Student: The target is a pyruvate:ferredoxin oxidoreductase core domain-containing protein, or one domain of it: MEEYNLEGAEIVFAAYGTVSRIVKNAIKALEKEGIKAGLIRPITLWPFPKANFLKAADMPSVKAFMSVEMSMGQMVEDVELSVKGKKPVYFYGRTGGMIPTPKAIVEEAKKILGGAK

The starting design is a 77-residue minibinder: DEEQKEFLEDMLEDARYIAYYLERRSSDVRWEIEPLAEGPLDPDLVVLKRISDNEFYLSAFNPKGEEVPVYRIYRVN

The predicted pose of the binder on its target:
């Protein structure tokens, strides 16, 4: 499991594999726009890092989670179970199984947080 | 090189999670992963292709922009 840039984050992404690299680029882009974002990356198949997500859900700065996946929205269910309804959990995946782009992730995060500043 | 090795490991992580979630949907089936290719690959582009109900390819692209199947994810039973 990896944690990236969680301190003060307003939105926390969940991503694994190659998608986690794209999410880190999106986090850097969001920071340039004044939006703090973080990542929790599950690396091992089991156990799912439920405690890490629950701890992040208790952080006052965190307003939402987003599971970023290639076309298969299955990890979002594990994130929802982990945060126990304390914060909203969203899903983003691209049609056709293509890896999401940093720009698309940034735009979705801004929509969820109520727009860019 | 080290960037190519890291990318292939990240793609294997993708493939392992895809197989894991497929098995969670149907506990009496098994999915396996077959490595098909090694670099050089563009680390910015990945696509998951469904071939059939029992087979997926996880592909990257070479520097010429050609699709290269890197892992085959397939049902064995």
């Amino acid at each position: 499991m990896e944690e990236y840039n969680l301190e003060g984050a307003e939105i926390v992404f969940a991503a694994y594999g190659t998608v986690s690299r794209i999410v880190k680029n999106a986090i850097k882009a969001l920071e340039k726009e004044g939006i703090k974002a973080g990542l929790i990356r599950p690396i091992t198949l089991w156990p799912f890092p439920k405690a890490n997500f629950l701890k992040a859900a208790d952080m006052p700065s965190v307003k939402a989670f987003m599971s970023v996946e290639m076309s298969m929205g299955q990890m979002v269910e594990d994130v929802e179970l982990s945060v126990k309804g304390k914060k909203p959990v969203y899903f983003y995946g691209r049609t056709g199984g293509m890896i999401p782009t940093p720009k698309a992730i940034v735009e979705e995060a801004k929509k969820i947080l109520g727009g860019a500043k | 090189d080290e960037e190519q090795k890291e990318f292939l490991e990240d793609m294997l992580e993708d493939a392992r999670y895809i197989a894991y979630y497929l098995e969670r949907r149907s506990s009496d089936v098994r999915w396996e992963i077959e490595p098909l290719a090694e670099g050089p690959l563009d680390p910015d582009l990945v696509v998951l292709k469904r071939i059939s109900d029992n087979e997926f390819y996880l592909s990257a692209f070479n520097p010429k922009g050609e699709e290269v199947p890197v892992y085959r994810i397939y049902r064995v039973n």

Where do they meet?

Tutor: The binder's first helix runs from target Gly17, Thr18 and Arg41, past Leu45, to Gln74 and Asp78. A binder loop and the second strand lie against target Arg21 and Gly97 to Ile99. All the structures and outcomes we discuss are computed, and none is confirmed by experiment.

Student: Binder Asp10 and Glu13 form salt bridges with target Arg41, and binder Arg16 rests on target Leu45. Does binding rise with glycine in place of Asp10, aspartate in place of Glu13 and threonine in place of Arg16?

Tutor: No, predicted binding falls, and no reliable pose emerges. Removing one carboxylate and shortening the other may leave target Arg41 unpaired, though the substitutions can't be judged separately. The parent sequence, meaning the best design so far, stays unchanged.

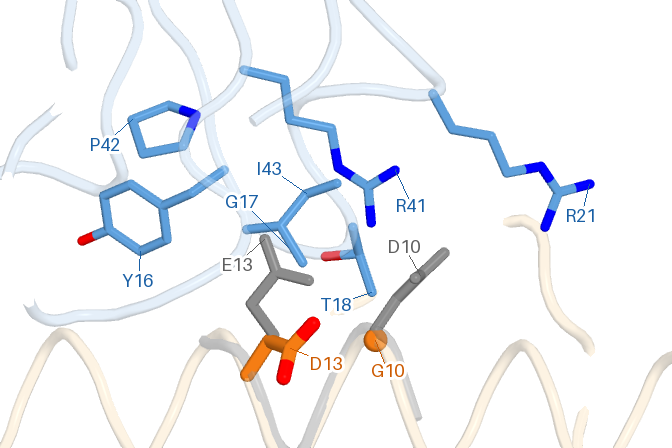
Binder positions 10 and 13 change to glycine and aspartate near target Gly17 and Arg41, with old side chains gray, new ones orange and target residues blue. Here and below, any dashes link polar atoms that lie close in one sampled model; the text follows the consensus of the predictions, so the two can differ.

Student: Binder Asp14 hydrogen-bonds to target Thr18, while binder Tyr17 covers target Pro42 to Leu45 and binder Tyr20 meets that leucine. Are serine, arginine and lysine in their respective places likely to hurt?

Tutor: Yes, the predicted harm is large, with no dependable placement. Losing a carboxylate and putting two charges against a largely nonpolar patch could both contribute.

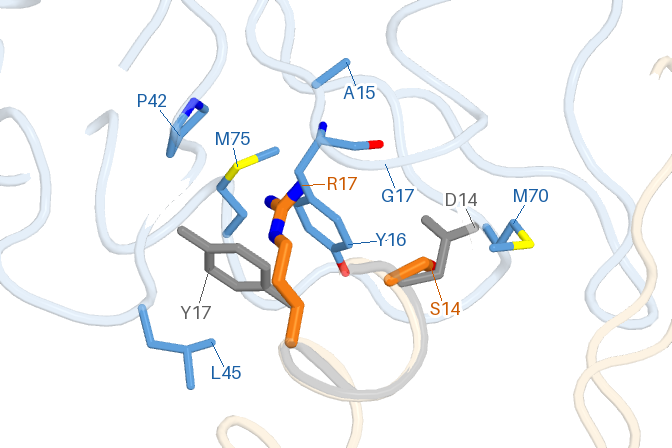
Serine at binder position 14 and arginine at 17, laid onto the parent's pose near target Tyr16, Pro42 and Met70.

Student: Binder Arg24 forms a salt bridge with target Asp78. If glutamine in place of Arg24 were the only difference, would binding remain the same?

Tutor: No, it is expected to decrease, and the pose becomes uncertain. Glutamine is polar but neutral, which suggests the positive charge matters.

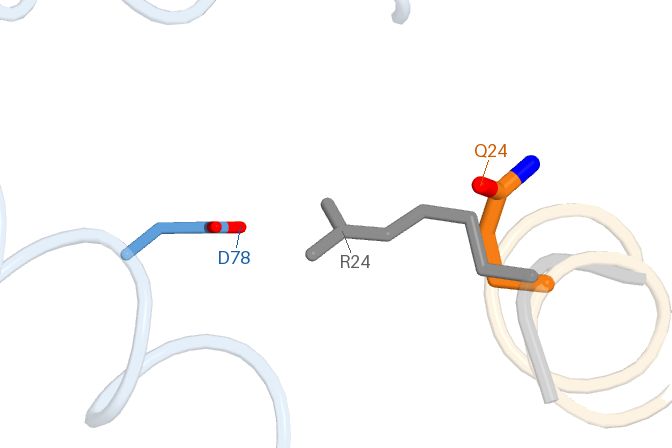
Glutamine in place of binder Arg24, near target Asp78.

Student: Binder Glu3 grazes target Arg21. Is a variant with threonine there, serine in place of Arg16 beside target Leu45, and asparagine in place of Arg24 opposite target Asp78 worse than the parent sequence?

Tutor: Yes, it is predicted to be worse and has no convincing pose. Losing the charge at position 24 again is a plausible cause.

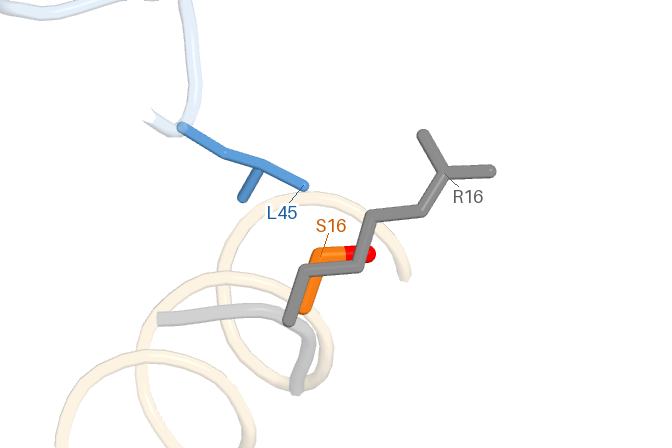
Serine in place of binder Arg16, near target Leu45.

Student: Take isoleucine in place of Arg16, against target Leu45, with lysine in place of Pro35 and asparagine in place of Lys64, neither in steady contact. Keep or toss?

Tutor: Keep; modelled binding improves, and this becomes the parent sequence. Ile16 still meets target Leu45, while Lys35 in the first strand and Asn64 in a loop make no lasting contact. Binder Tyr17 gains a hydrogen bond to the backbone of target Pro42, and binder Val47 now touches target Gly97. This variant alone can't show which substitution helps.

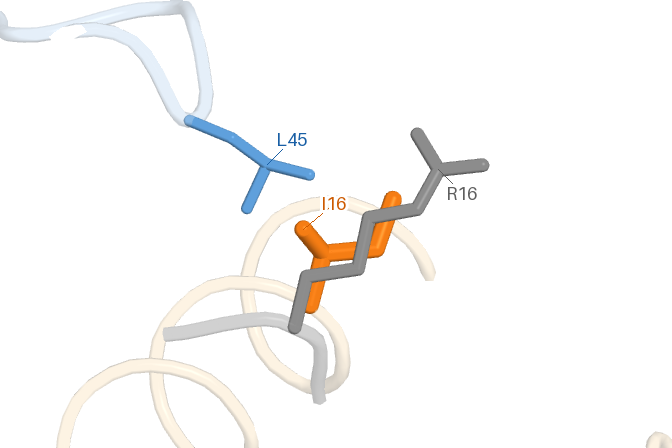
Isoleucine in place of binder Arg16, near target Leu45.

Student: Met11, in the binder's first helix, lies against target Thr18. Does binding rise with glutamine in its place?

Tutor: No, computed binding falls sharply, leaving no trustworthy pose. Glutamine is similar in size, so the position probably needs a nonpolar side chain; an amide is costly to bury without partners.

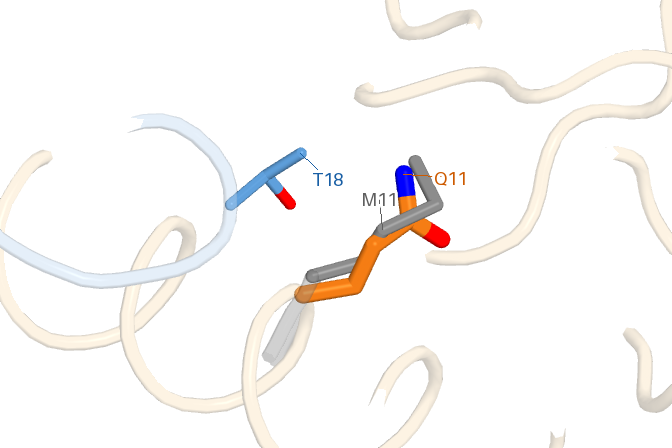
Glutamine in place of binder Met11, near target Thr18.

Student: The binder's own Leu45, in a loop, just brushes target Ile99. Is isoleucine in its place likely to hurt?

Tutor: Yes, it is predicted to hurt. The light contact persists, but binder Val47 loses its contact with target Gly97. Branching closer to the backbone may shift the loop and adjoining strand.

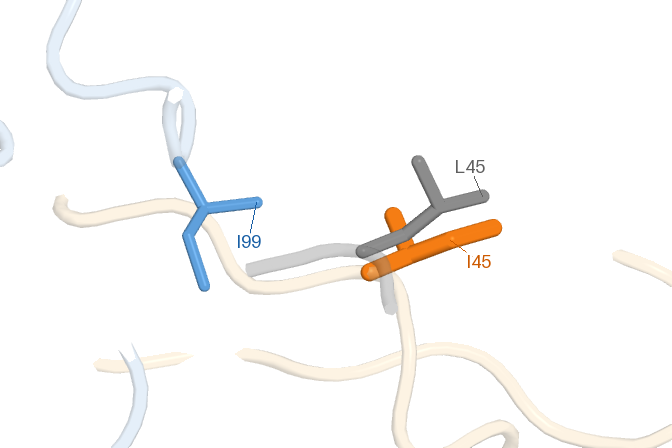
Isoleucine in place of binder Leu45, near target Ile99.

Student: Binder Ile16 sits on target Leu45. With arginine back in its place and nothing else changed, would binding remain the same?

Tutor: No, predicted binding increases, giving a new parent sequence. Arginine touches the same leucine, so the contacts don't explain the gain. The earlier improvement therefore seems to come from Lys35, Asn64 or both, which are carried forward.

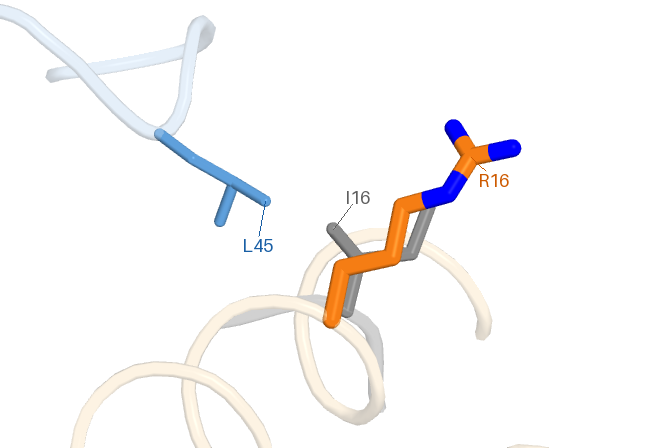
Arginine in place of binder Ile16, near target Leu45.

Student: Binder Tyr21 lies against target Gln74 and Met75 and hydrogen-bonds to Asp78. Is the variant with arginine in its place worse?

Tutor: Yes, far worse in the prediction, with no settled pose. Arginine could in principle pair with the aspartate, but apparently that can't replace the ring's fit.

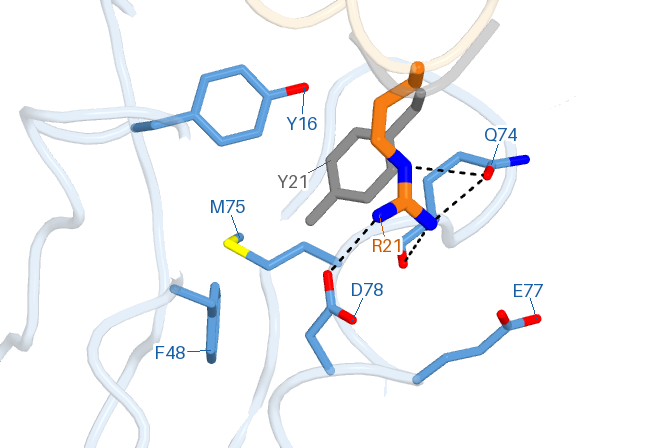
Arginine in place of binder Tyr21, near target Gln74, Met75 and Asp78.

Student: Binder Arg24 pairs with target Asp78, Arg25 grazes target Gln74, and the backbone of Pro43 hydrogen-bonds to target Arg21. Lysine, glutamate and isoleucine in their respective places: keep or toss?

Tutor: Toss; computed binding worsens. Yet Lys24 keeps the salt bridge, Ile43 keeps the backbone bond, and Glu25 hydrogen-bonds to target Gln74. The contacts leave this loss unexplained.

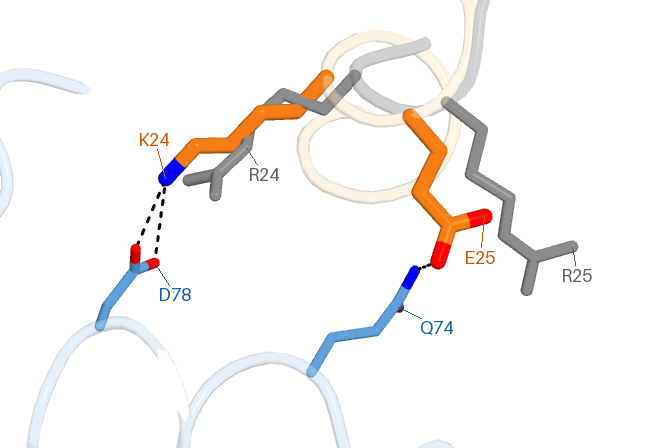
Lysine and glutamate in place of binder Arg24 and Arg25, near target Gln74 and Asp78.

Student: Does binding rise with just asparagine in place of Pro43, the loop residue bonded to target Arg21?

Tutor: No, it is predicted to fall steeply, and the binder can't be placed reliably. Proline may hold the loop in shape. Since the isoleucine variant retains a pose, nonpolar character may matter too.

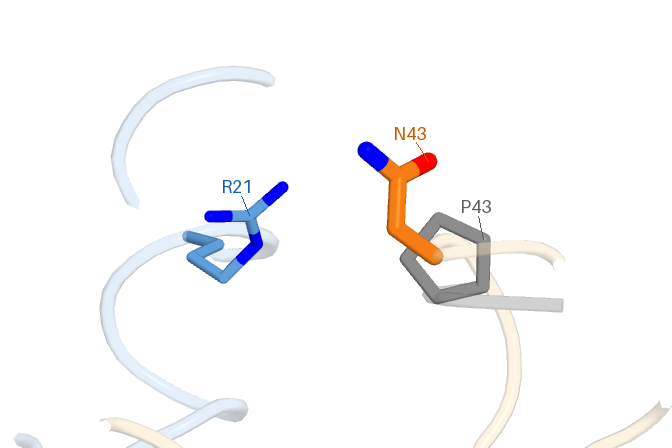
Asparagine in place of binder Pro43, near target Arg21.

Student: Val47, in the binder's second strand, contacts target Gly97 and Met98. Is tryptophan in place of Val47 likely to hurt?

Tutor: No, it is expected to help, and it joins the parent sequence. Trp47 keeps both contacts and adds a hydrogen bond to the backbone of target Gly96. The likely advantage is a broad ring with an NH donor, which valine's side chain lacks.

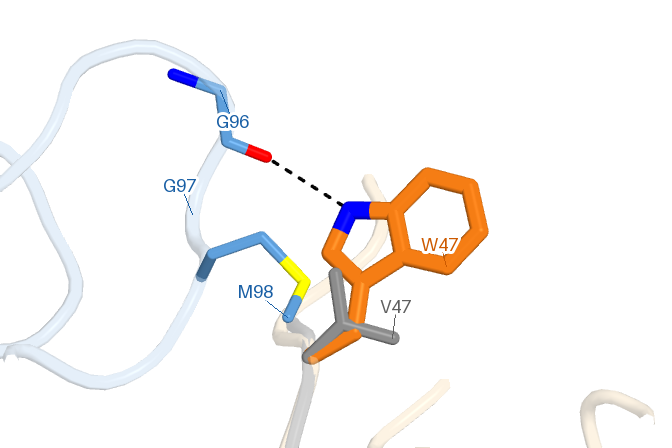
Tryptophan in place of binder Val47, near target Gly96, Gly97 and Met98.

Student: Binder Leu41, in a loop, has no steady target contact. With phenylalanine in its place, would binding remain the same?

Tutor: Yes, modelled binding is about the same, so the parent sequence stands. The ring finds no lasting contact either, so its bulk presumably adds nothing.

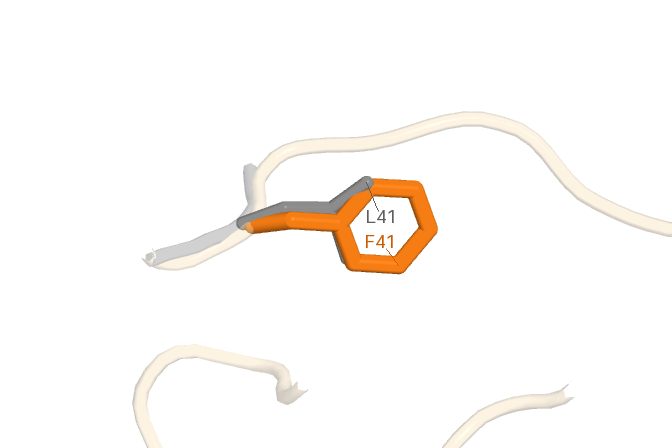
Phenylalanine in place of binder Leu41, with no target residue close enough to draw.

Student: Binder Asp10, Tyr20 and Arg24 meet target Arg41, Leu45 and Asp78, respectively. Is a variant with glutamine in place of Asp10 and asparagine at both other positions worse?

Tutor: Yes, predicted binding is much worse, with no credible pose. Two charged partners and an aromatic ring go together, so the blame can't be divided.

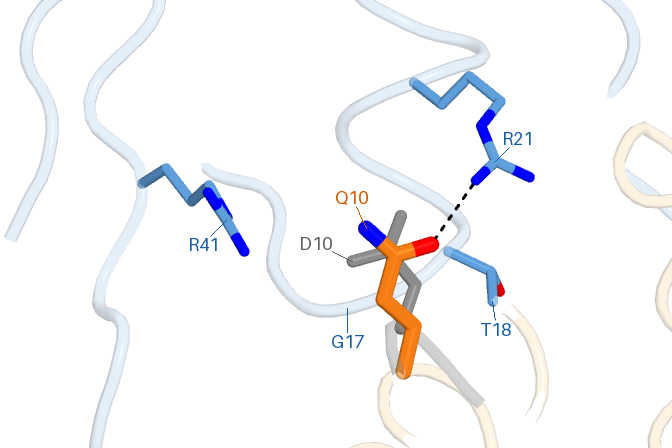
Glutamine in place of binder Asp10, near target Gly17, Thr18 and Arg41.

Student: Alanine in place of Ser26, a binder loop residue without steady contact: keep or toss?

Tutor: Either; computed binding is essentially unaffected, and the parent sequence keeps serine. Alanine also stays off the target, suggesting the hydroxyl is dispensable.

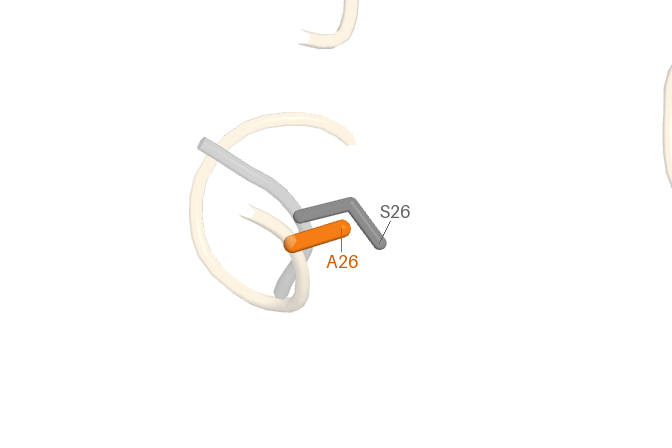
Alanine in place of binder Ser26, with no target residue close enough to draw.

Student: Binder Arg25 now rests against target Gln74. Does binding rise with leucine in its place?

Tutor: No, it stays roughly flat in the prediction, and arginine remains. Leucine only skims target Gln74, so this contact at the helix end probably contributes little.

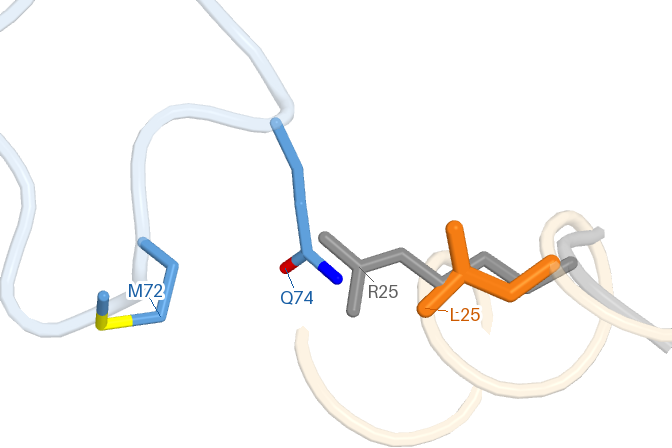
Leucine in place of binder Arg25, near target Met72 and Gln74.

Student: Binder Glu13 pairs with target Arg41 and hydrogen-bonds to the backbone of target Gly17. Is methionine in its place likely to hurt?

Tutor: Yes, weaker binding is predicted. Met13 only brushes target Tyr16, Gly17 and Ile43. Binder Tyr17 gains a hydrogen bond to the backbone of target Pro42 but loses contact with Ile43. Methionine has the length without the carboxylate, whose loss is the likely cause.

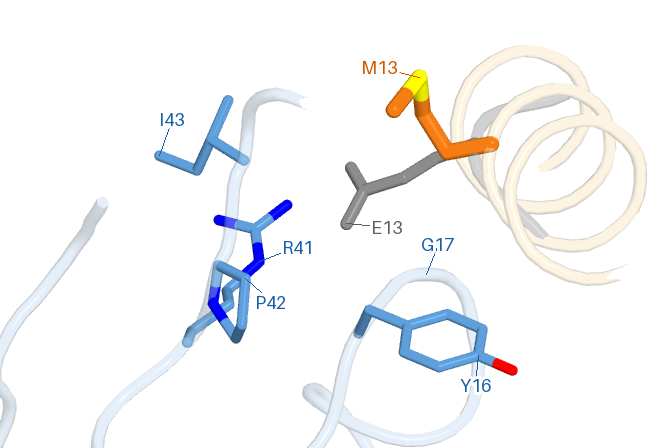
Methionine in place of binder Glu13, near target Tyr16, Gly17, Arg41 and Ile43.

Student: Which design comes out best?

Tutor: The one carrying Lys35, Trp47 and Asn64: DEEQKEFLEDMLEDARYIAYYLERRSSDVRWEIEKLAEGPLDPDLVWLKRISDNEFYLSAFNPNGEEVPVYRIYRVN

It is predicted to bind far better than the start, with a confidently modelled interface. That interface also includes a salt bridge from binder Asp44 to target Arg21, and binder Phe61 against target Met98.

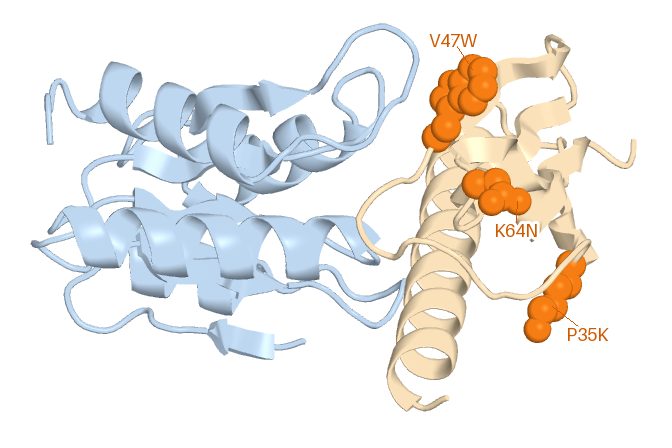
The final complex, with the target pale blue, the binder pale orange and side chains that differ from the start as orange spheres.

Student: What does this target want from a binder?

Tutor: Along the binder helix, the predictions favor glutamate at 13 for target Arg41, nonpolar methionine at 11 against target Thr18, tyrosine at 21 against target Gln74 and Met75, and a positive charge at 24 for target Asp78. Binder Asp10, Asp14, Tyr17 and Tyr20 also look important, though they change only in groups. At 16, arginine is preferred to isoleucine.

In the binder loop and strand, they favor proline at 43, leucine at 45 and tryptophan at 47, between the backbone hydrogen bonds that Val46 and Leu48 make to target Ile99 and Gly97. Binder positions 25, 26 and 41 show some tolerance. The predictions argue against neutralizing the salt bridges, exchanging interface tyrosines for charged residues, or putting polar amides at 11 and 43.